Nanobody edits against flatfish lysozyme g

The target is lysozyme g from Pleuronectoidei.

Target sequence: MTYGGIVVITDSGASWHTAEHYKLTCQGVDACRTIAKTHSERIRNYKTEIEGVGRIYGIESTLTAAISSRESRARYVVHDGWEDWNPSRQAYNAWGLMQVDVNPNGGGHTARGEWDSVEHLCQATEILVYFIDQIRKKISDLSKEQQLKGAIAAYNAGDRKVHSYAKVEENTTGIDYSDDGVGRAEWYEHNRFNG

Starting nanobody, numbered sequentially like the target: QVQLVESGGGLVQAGGSLRLSCAASESISSFYFVGWFRQAPGPEREFVATIFLDDGAAYYRNSVKGRFTISRDNAKNTVYLQMNNMKPEDTAVYYCAASRRQYSFLSEGYDYWGQGTQVTVSS

The two are predicted to dock like this:
Amino acid sequence: MTYGGIVVITDSGASWHTAEHYKLTCQGVDACRTIAKTHSERIRNYKTEIEGVGRIYGIESTLTAAISSRESRARYVVHDGWEDWNPSRQAYNAWGLMQVDVNPNGGGHTARGEWDSVEHLCQATEILVYFIDQIRKKISDLSKEQQLKGAIAAYNAGDRKVHSYAKVEENTTGIDYSDDGVGRAEWYEHNRFNG
Amino acid sequence: QVQLVESGGGLVQAGGSLRLSCAASESISSFYFVGWFRQAPGPEREFVATIFLDDGAAYYRNSVKGRFTISRDNAKNTVYLQMNNMKPEDTAVYYCAASRRQYSFLSEGYDYWGQGTQVTVSS
């Protein structure tokens, strides 16, 4: 396992804000597991692609599943795979299952492949791997697992906004992005994308 | 120097079949994976399929799943792309590519490239 094990990462699951967005009456680990289970049938449709990408990059496929669940609910998003309309650009900022950021003033990527393709998943996973490297360089003395969790947070907020492991969530959406992501990934690990 | 030579391209009618070959100048088992890309008019080569050479696992772009099959023959140092039920949108120059590093399925992850072979699908 090149980048550490997802099941050994301590997490607190989904915040109440995230849980409320899904109309749940629970929060924390129970909420992220419920959400992961809810999306599992759709995730299963992409199992082969997700596993292939995990193989090439050494990223646990359950993490790719978790990010797809969090970013797009593992489904075709309303605007032909695009989200996050930007009026001043006259364009959408985010693409595909893992919502790759194409905003020139943000992630600045050029979308690769169809919204649910191996190409898209590869691009998104390369971004995550880039953030693992950036977190490792930026914050000394992290374990591989801590680097991975920091990179999950950076996938959402950017590595510039991840200042320390102790405050890893401070700038993430819902202040729970990596906790929720890890929690969903742990559910997928134990349930192998079961519907 | 590693050389990859594609062959088998040509003109085919929609619904037809074509098989591309990629012959390597050395043992293909020296690579982690070999893939096919294609380029229609435009700046980027589009991923089509890749095969891992240790166990034969294959991965495809969504639009060719069920129609295209990538395979290998280690004895002939050759990788094949069988293209069935072809459509006009499959028209492109097809490139074989190989990598000795487990780096990326995207075009940037391939170290060696063939010269390309034209495939044209008429309606």

Every structure and binding effect described here is computed rather than measured.

1. The first candidate edits the starting nanobody, which serves as the baseline. Phe33→Leu replaces a CDR1 ring that rests against target Ile56. The edit is predicted to be roughly neutral, and the baseline is unchanged. Leu33 also contacts Ile56, which suggests that this hydrophobic contact does not require an aromatic ring.

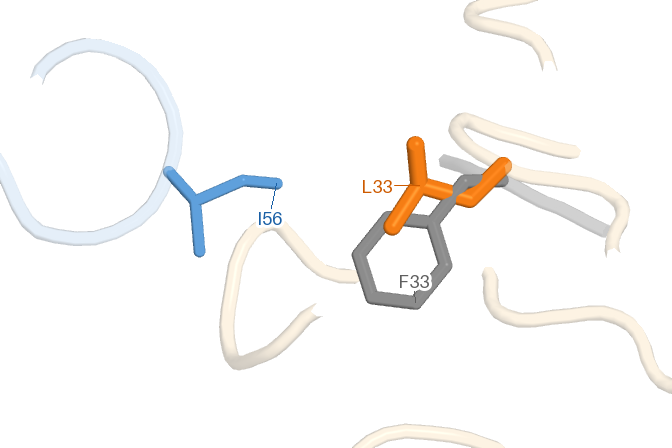
Phe33→Leu beside target Ile56, with the old side chain in gray, the new one in orange and the target residue in blue. Only one of the repeated predictions is pictured each time, with dashes for its possible hydrogen bonds; only those that persist from model to model count as bonds in the text.

2. Phe105→Tyr and Leu106→Gly alter neighboring CDR3 residues. Phe105 lies against target Gly52, Ile56, Val118 and Cys122, and Leu106 against target Arg112, Glu119 and Cys122. Predicted affinity falls, and the pair is discarded. The candidate has no reliably modelled binding orientation. A hydroxyl on a nonpolar surface and the loss of the leucine side chain could each be costly, but this comparison cannot separate them.

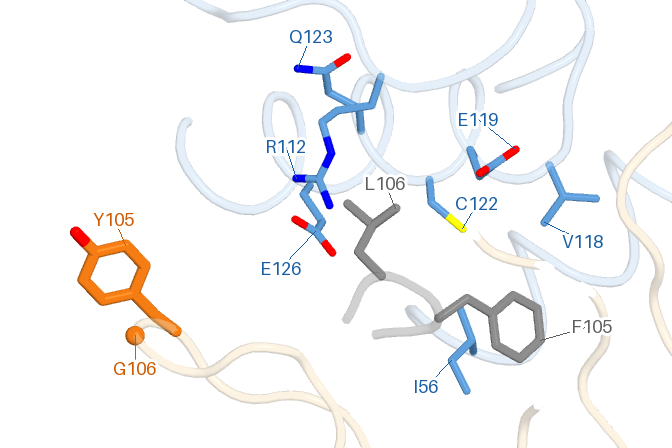
Phe105→Tyr and Leu106→Gly overlaid on the baseline pose, near target Ile56, Arg112, Val118, Glu119 and Cys122.

3. Asp54→Ser and Asp55→Arg replace CDR2 aspartates that each form a salt bridge with target Arg55. Together they are predicted to be deleterious and are not kept. The nanobody's placement becomes uncertain. The likely cause is electrostatic, since the edits remove negative charge and put a positive side chain next to the target's arginine, although neither is tested alone.

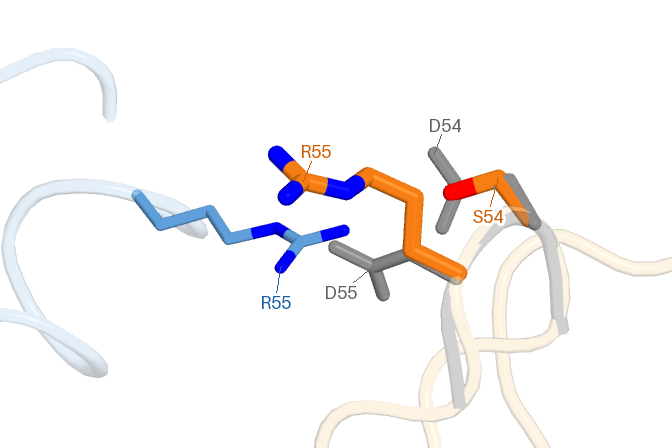
Asp54→Ser and Asp55→Arg overlaid on the baseline pose, beside target Arg55.

4. Phe105→Tyr is made on its own, adding a hydroxyl to the ring that contacts target Gly52, Ile56, Val118 and Cys122. Computed binding goes down, so the baseline stands. No dependable complex emerges, and the tyrosine alone could therefore account for the result of candidate 2. This largely nonpolar patch may lack either room or a hydrogen-bond partner for the hydroxyl.

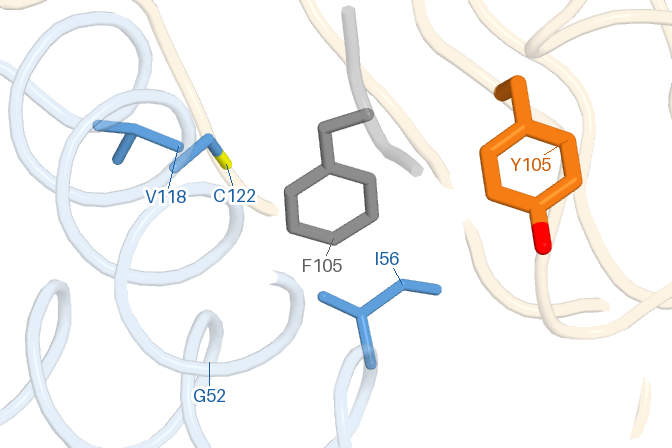
Phe105→Tyr overlaid on the baseline pose, among target Gly52, Ile56, Val118 and Cys122.

5. Phe105→Leu puts a smaller, aliphatic side chain on the same target patch of Gly52, Ile56, Val118 and Cys122. The edit is expected to enhance affinity and enters the baseline. Leu105 keeps the contacts with Ile56 and Cys122 but gives up those with Gly52 and Val118, while nanobody framework residue Asn62 gains a contact with target Glu114. A compact hydrophobic group probably fits this space more easily than a ring, letting the nanobody settle against the target.

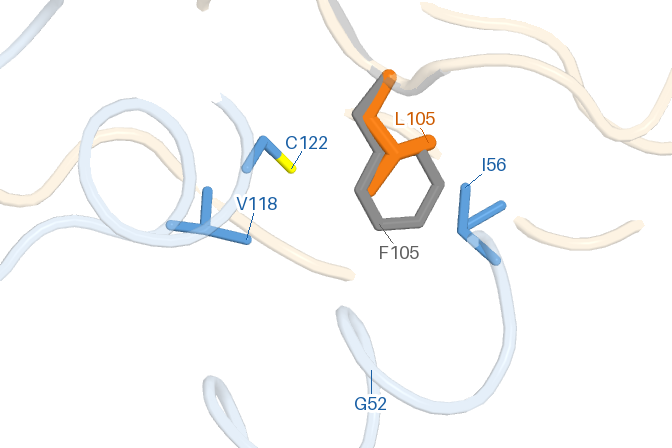
Phe105→Leu among target Gly52, Ile56, Val118 and Cys122.

6. Phe33→Met is combined with Ser107→Gln. Phe33 contacts target Ile56, whereas Ser107 in CDR3 only grazes target Arg112. The combination is computed to be unfavorable and is set aside. Met33 still meets Ile56, Gln107 finds no stable partner, and nanobody Asn62 no longer rests against target Glu114. These small differences do not identify which edit is responsible.

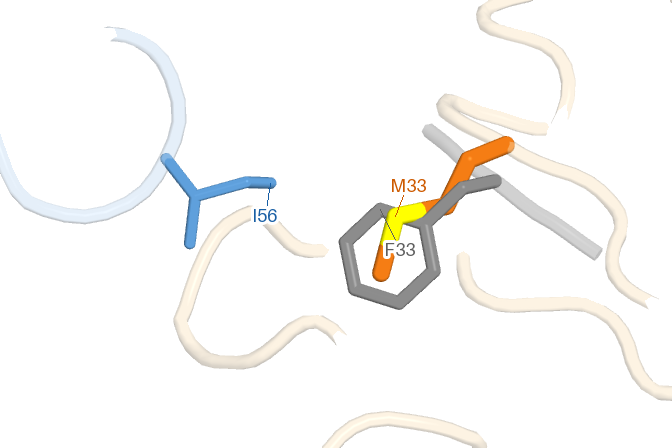
Phe33→Met beside target Ile56.

7. Ser104→Val changes a CDR3 serine that hydrogen-bonds to target Tyr57 and Glu126 and also lies against Tyr57. Predicted affinity falls sharply, and the serine is retained. The model cannot place this candidate with any certainty. Valine has no hydroxyl and is branched close to the backbone, so it probably both removes the hydrogen bonds and crowds a tight polar site.

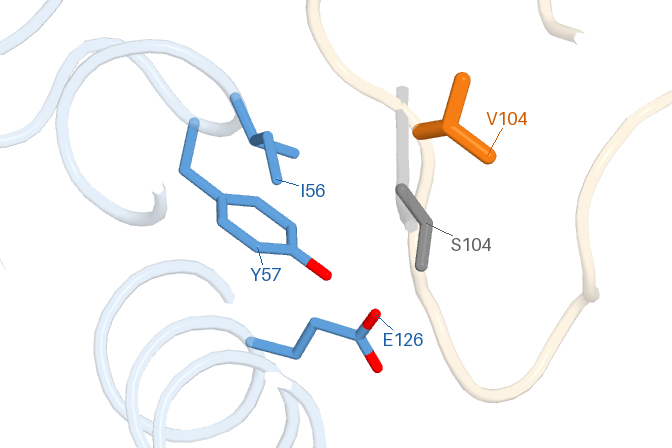
Ser104→Val near target Ile56, Tyr57 and Glu126.

8. Tyr59→Val shortens a CDR2 residue that covers target Thr48 and Gly52, while Ser104→Arg replaces the hydrogen-bond partner of target Tyr57 and Glu126. The pair is predicted to be strongly deleterious and is dropped. No well-defined binding mode remains. Arginine could in principle pair with Glu126 but may be too large for the serine's site, and valine may not reach the helix surface that tyrosine covers. Their separate effects are unknown.

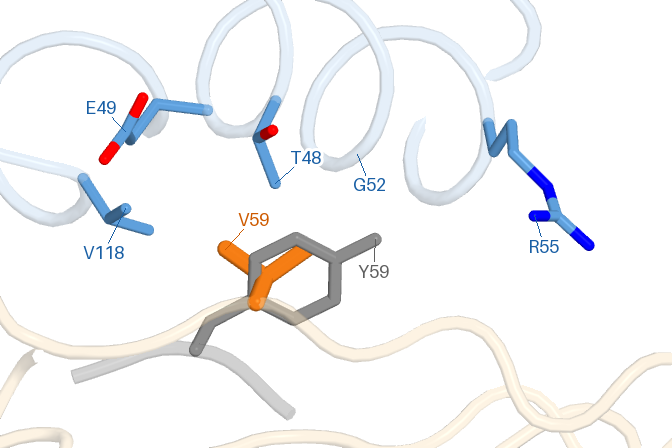
Tyr59→Val near target Thr48, Glu49, Gly52, Arg55 and Val118.

9. Phe52→Pro and Leu106→Tyr are made together. Phe52 in CDR2 rests on target Arg55 and Ile56, and Leu106 on target Arg112, Glu119 and Cys122. Computed binding goes down steeply, leaving the baseline as it was. The complex is too uncertain for contacts to be assigned. Proline may distort the backbone leading into the CDR2 loop, although the tyrosine could also contribute.

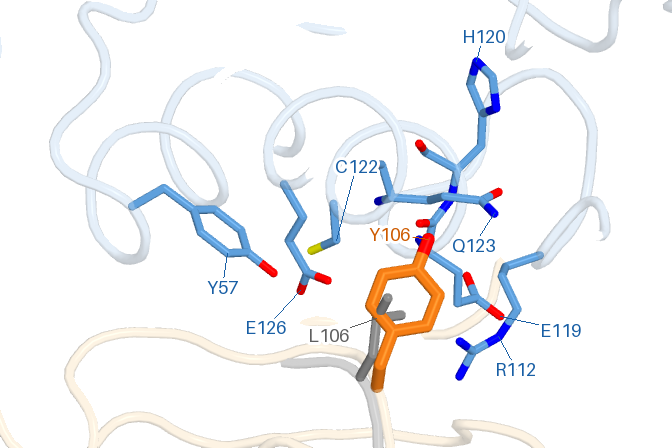
Leu106→Tyr overlaid on the baseline pose, near target Arg112, Glu119, Cys122, Gln123 and Glu126.

10. Tyr103→Arg replaces a CDR3 residue that makes only glancing contact with target Ile56 and Tyr57. The edit is expected to reduce affinity and is not adopted. Arg103 is just as peripheral. In the nanobody framework, Arg61 gains a salt bridge to target Glu114, while Asn62 stops resting against target Glu114 and Ser117. The local contacts do not explain the decline, which may reflect an indirect effect on loop shape or orientation.

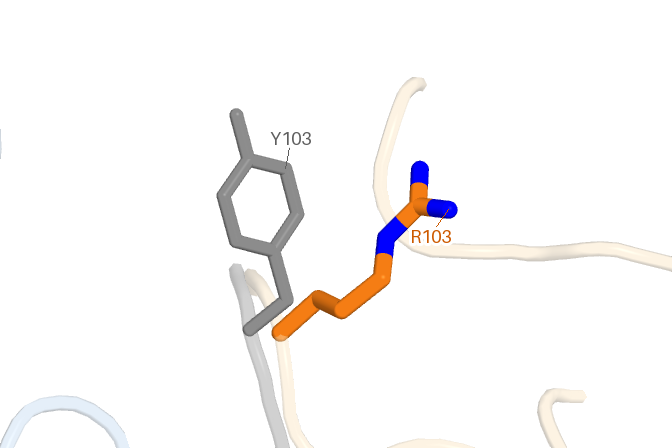
Tyr103→Arg, with no target residue close enough to be drawn.

11. Ser104→Thr and Leu105→Trp enlarge adjacent CDR3 residues. Ser104 hydrogen-bonds to target Tyr57 and Glu126, and Leu105 contacts target Ile56 and Cys122. The candidate is computed to be highly unfavorable, and neither edit is kept. Its position on the target is unresolved. Threonine retains a hydroxyl but shares valine's branching, and tryptophan is larger than either ring already tried at position 105, so crowding is plausible at both sites.

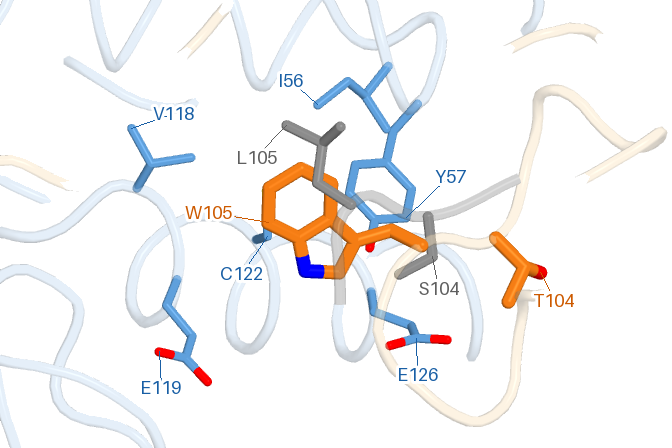
Ser104→Thr and Leu105→Trp near target Ile56, Tyr57, Val118, Cys122 and Glu126.

12. Phe52→Lys is paired with Leu106→Tyr, replacing the residues that contact target Arg55 and Ile56 and target Arg112, Glu119 and Cys122, respectively. Predicted affinity falls by a wide margin, and the baseline holds. The model yields no trustworthy arrangement of the two proteins. Lysine could be repelled by target Arg55. However, candidate 9 also carries Tyr106, so the tyrosine may be a liability in both.

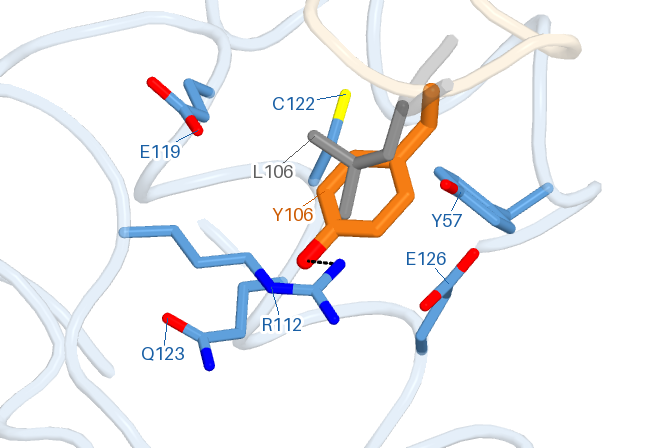
Leu106→Tyr near target Arg112, Glu119, Cys122, Gln123 and Glu126.

13. Tyr103→Trp enlarges the residue that skims target Ile56 and Tyr57, and Leu106→Pro replaces the one lying against target Arg112, Glu119 and Cys122. The pair is expected to reduce affinity greatly and is rejected. No clear bound geometry results. Proline restricts the backbone and lacks leucine's reach, which could disrupt CDR3, but an effect of the tryptophan cannot be excluded.

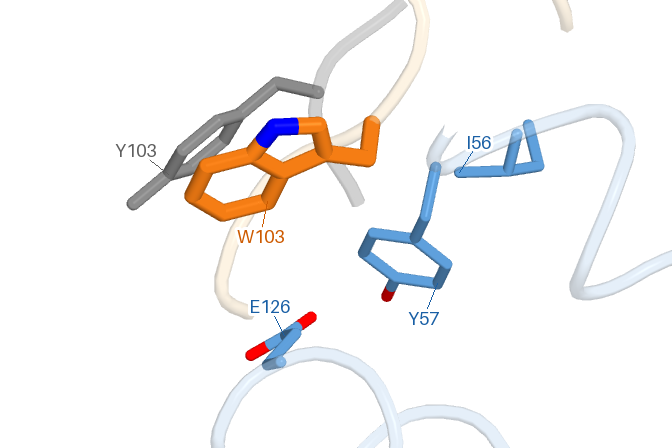
Tyr103→Trp overlaid on the baseline pose, near target Ile56, Tyr57 and Glu126.

14. Phe52→Ile exchanges the CDR2 ring on target Arg55 and Ile56 for a branched aliphatic group. Predicted affinity rises, and Ile52 joins Leu105 in the baseline. Ile52 contacts only Arg55, while the backbone of nanobody Leu105 gains a hydrogen bond to target Tyr57. The smaller side chain may let CDR3 sit closer, without the backbone restriction of proline or the charge of lysine.

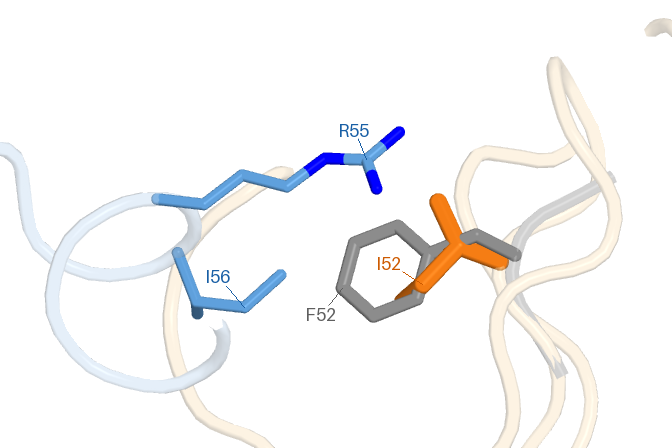
Phe52→Ile beside target Arg55 and Ile56.

15. Leu53→Ile and Leu106→Phe are introduced together. Leu53 in CDR2 has no persistent target contact, whereas Leu106 now lies against target Arg112, Glu119, Cys122 and Gln123. The pair is predicted to be beneficial, and both edits are carried forward. Ile53 stays off the target, and Phe106 keeps the leucine's contacts while extending to target Glu126. Nanobody Tyr103 gains a backbone-to-backbone hydrogen bond with target Ile56, and Leu105 reaches target Val118 and Glu119. The salt bridges from nanobody Asp54 to target Arg55 and from nanobody Glu108 to target Arg112 are lost. Broader coverage of the helix by the ring may outweigh those losses, although a contribution from Ile53 remains possible.

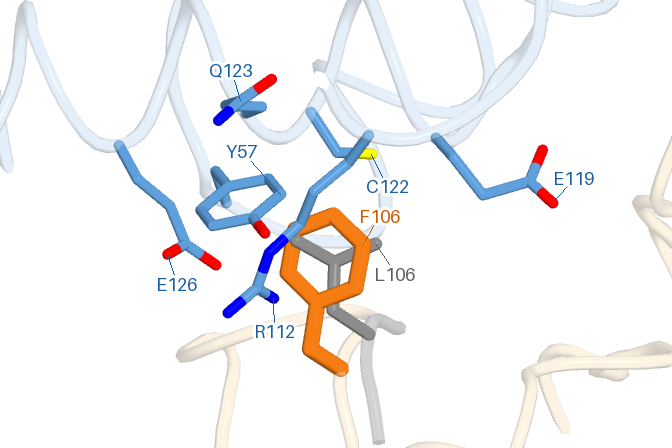
Leu106→Phe against target Arg112, Glu119, Cys122, Gln123 and Glu126.

16. Phe106→Gly removes the side chain that spans target Arg112, Glu119, Cys122, Gln123 and Glu126. The edit is predicted to be severely deleterious, so Phe106 stays. The candidate has no convincing docked position. Because the edit is made alone, it shows that the prediction depends heavily on this residue, probably because glycine leaves the surface uncovered and loosens the loop.

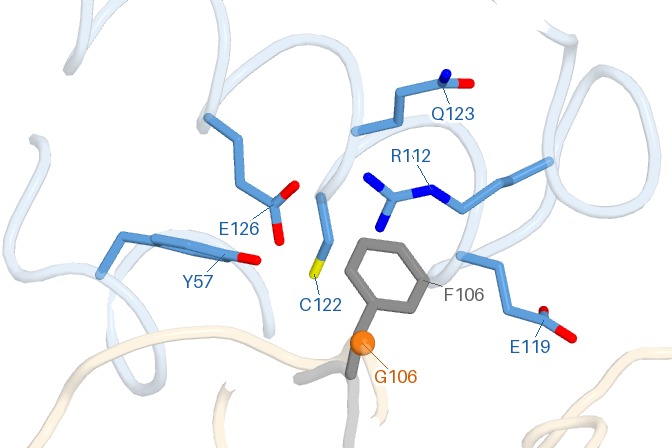
Phe106→Gly near target Arg112, Glu119, Cys122, Gln123 and Glu126.

17. Phe33→Trp is combined with Gln102→Ile. Phe33 contacts target Ile56, while Gln102 in CDR3 hydrogen-bonds to the backbone of target Arg55 and lies against target Ile56 and Tyr57. Computed binding goes down, and the baseline is kept. Both new residues preserve the nonpolar contacts, but isoleucine cannot make the side-chain hydrogen bond. Nanobody Tyr103 loses its backbone bond to target Ile56, Phe47 leaves target Val118, and Tyr59 shifts from target Thr48 to Ile56. Nanobody Leu105 gains a backbone hydrogen bond to target Glu126, and Glu108 regains its salt bridge to target Arg112. The lost glutamine bond or the bulkier ring could each drive this rearrangement.

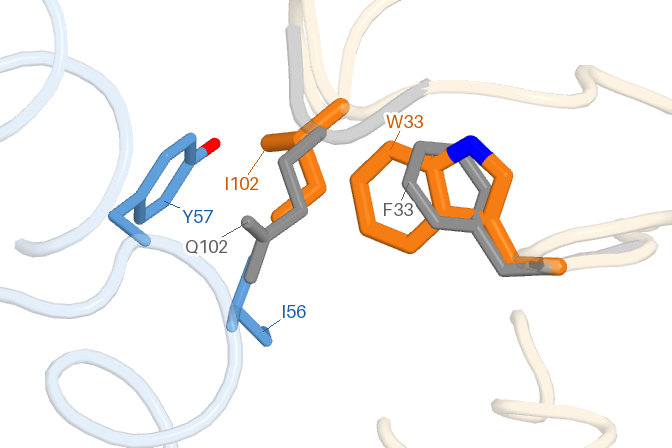
Phe33→Trp and Gln102→Ile near target Ile56 and Tyr57, with the baseline nanobody overlaid on the new pose.

The best design overall is candidate 15, which carries Phe52→Ile, Leu53→Ile, Phe105→Leu and Leu106→Phe. Its predicted binding is far better than that of the starting nanobody, and its interface is modelled with confidence.

Final sequence: QVQLVESGGGLVQAGGSLRLSCAASESISSFYFVGWFRQAPGPEREFVATIIIDDGAAYYRNSVKGRFTISRDNAKNTVYLQMNNMKPEDTAVYYCAASRRQYSLFSEGYDYWGQGTQVTVSS

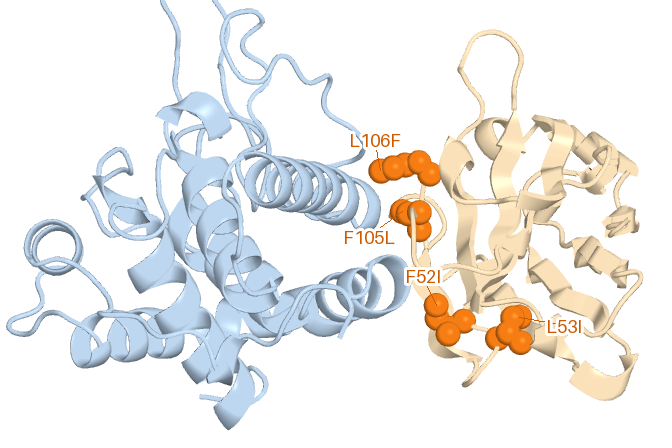
The final complex, with the target in pale blue, the nanobody in pale orange and the side chains that differ from the start as orange spheres.

The predictions favor a binder whose CDR3 sets a small polar residue beside closely fitted hydrophobic ones. Position 104 is best left as serine, bonded to target Tyr57 and Glu126. Position 105 suits leucine, against target Ile56, Val118 and Cys122. Position 106 needs a substantial nonpolar side chain along the helix from target Glu119 to Glu126, with phenylalanine in the best design. Nearby, isoleucine is preferred over phenylalanine at position 52, and position 33 accepts phenylalanine or leucine.

The favored design surrounds this core with complementary charges and hydrogen bonds. Nanobody Asp55 pairs with target Arg55, and Gln102 bonds to that arginine's backbone. In the framework, Arg61 pairs with target Glu119, Lys65 with target Glu49, and Asn62 bonds to target Glu114 and Asp116, while Phe47 covers target Val118 and Glu119. These framework positions are untested, as is nanobody Glu108, which ends up near the like charge of target Glu126.

On single-edit evidence, the predictions disfavor valine at position 104, tyrosine at 105, glycine at 106 and arginine at 103. Paired edits suggest, less firmly, avoiding other enlargements at 104 and 105, proline at 52 or 106, tyrosine at 106, and positive charge facing target Arg55.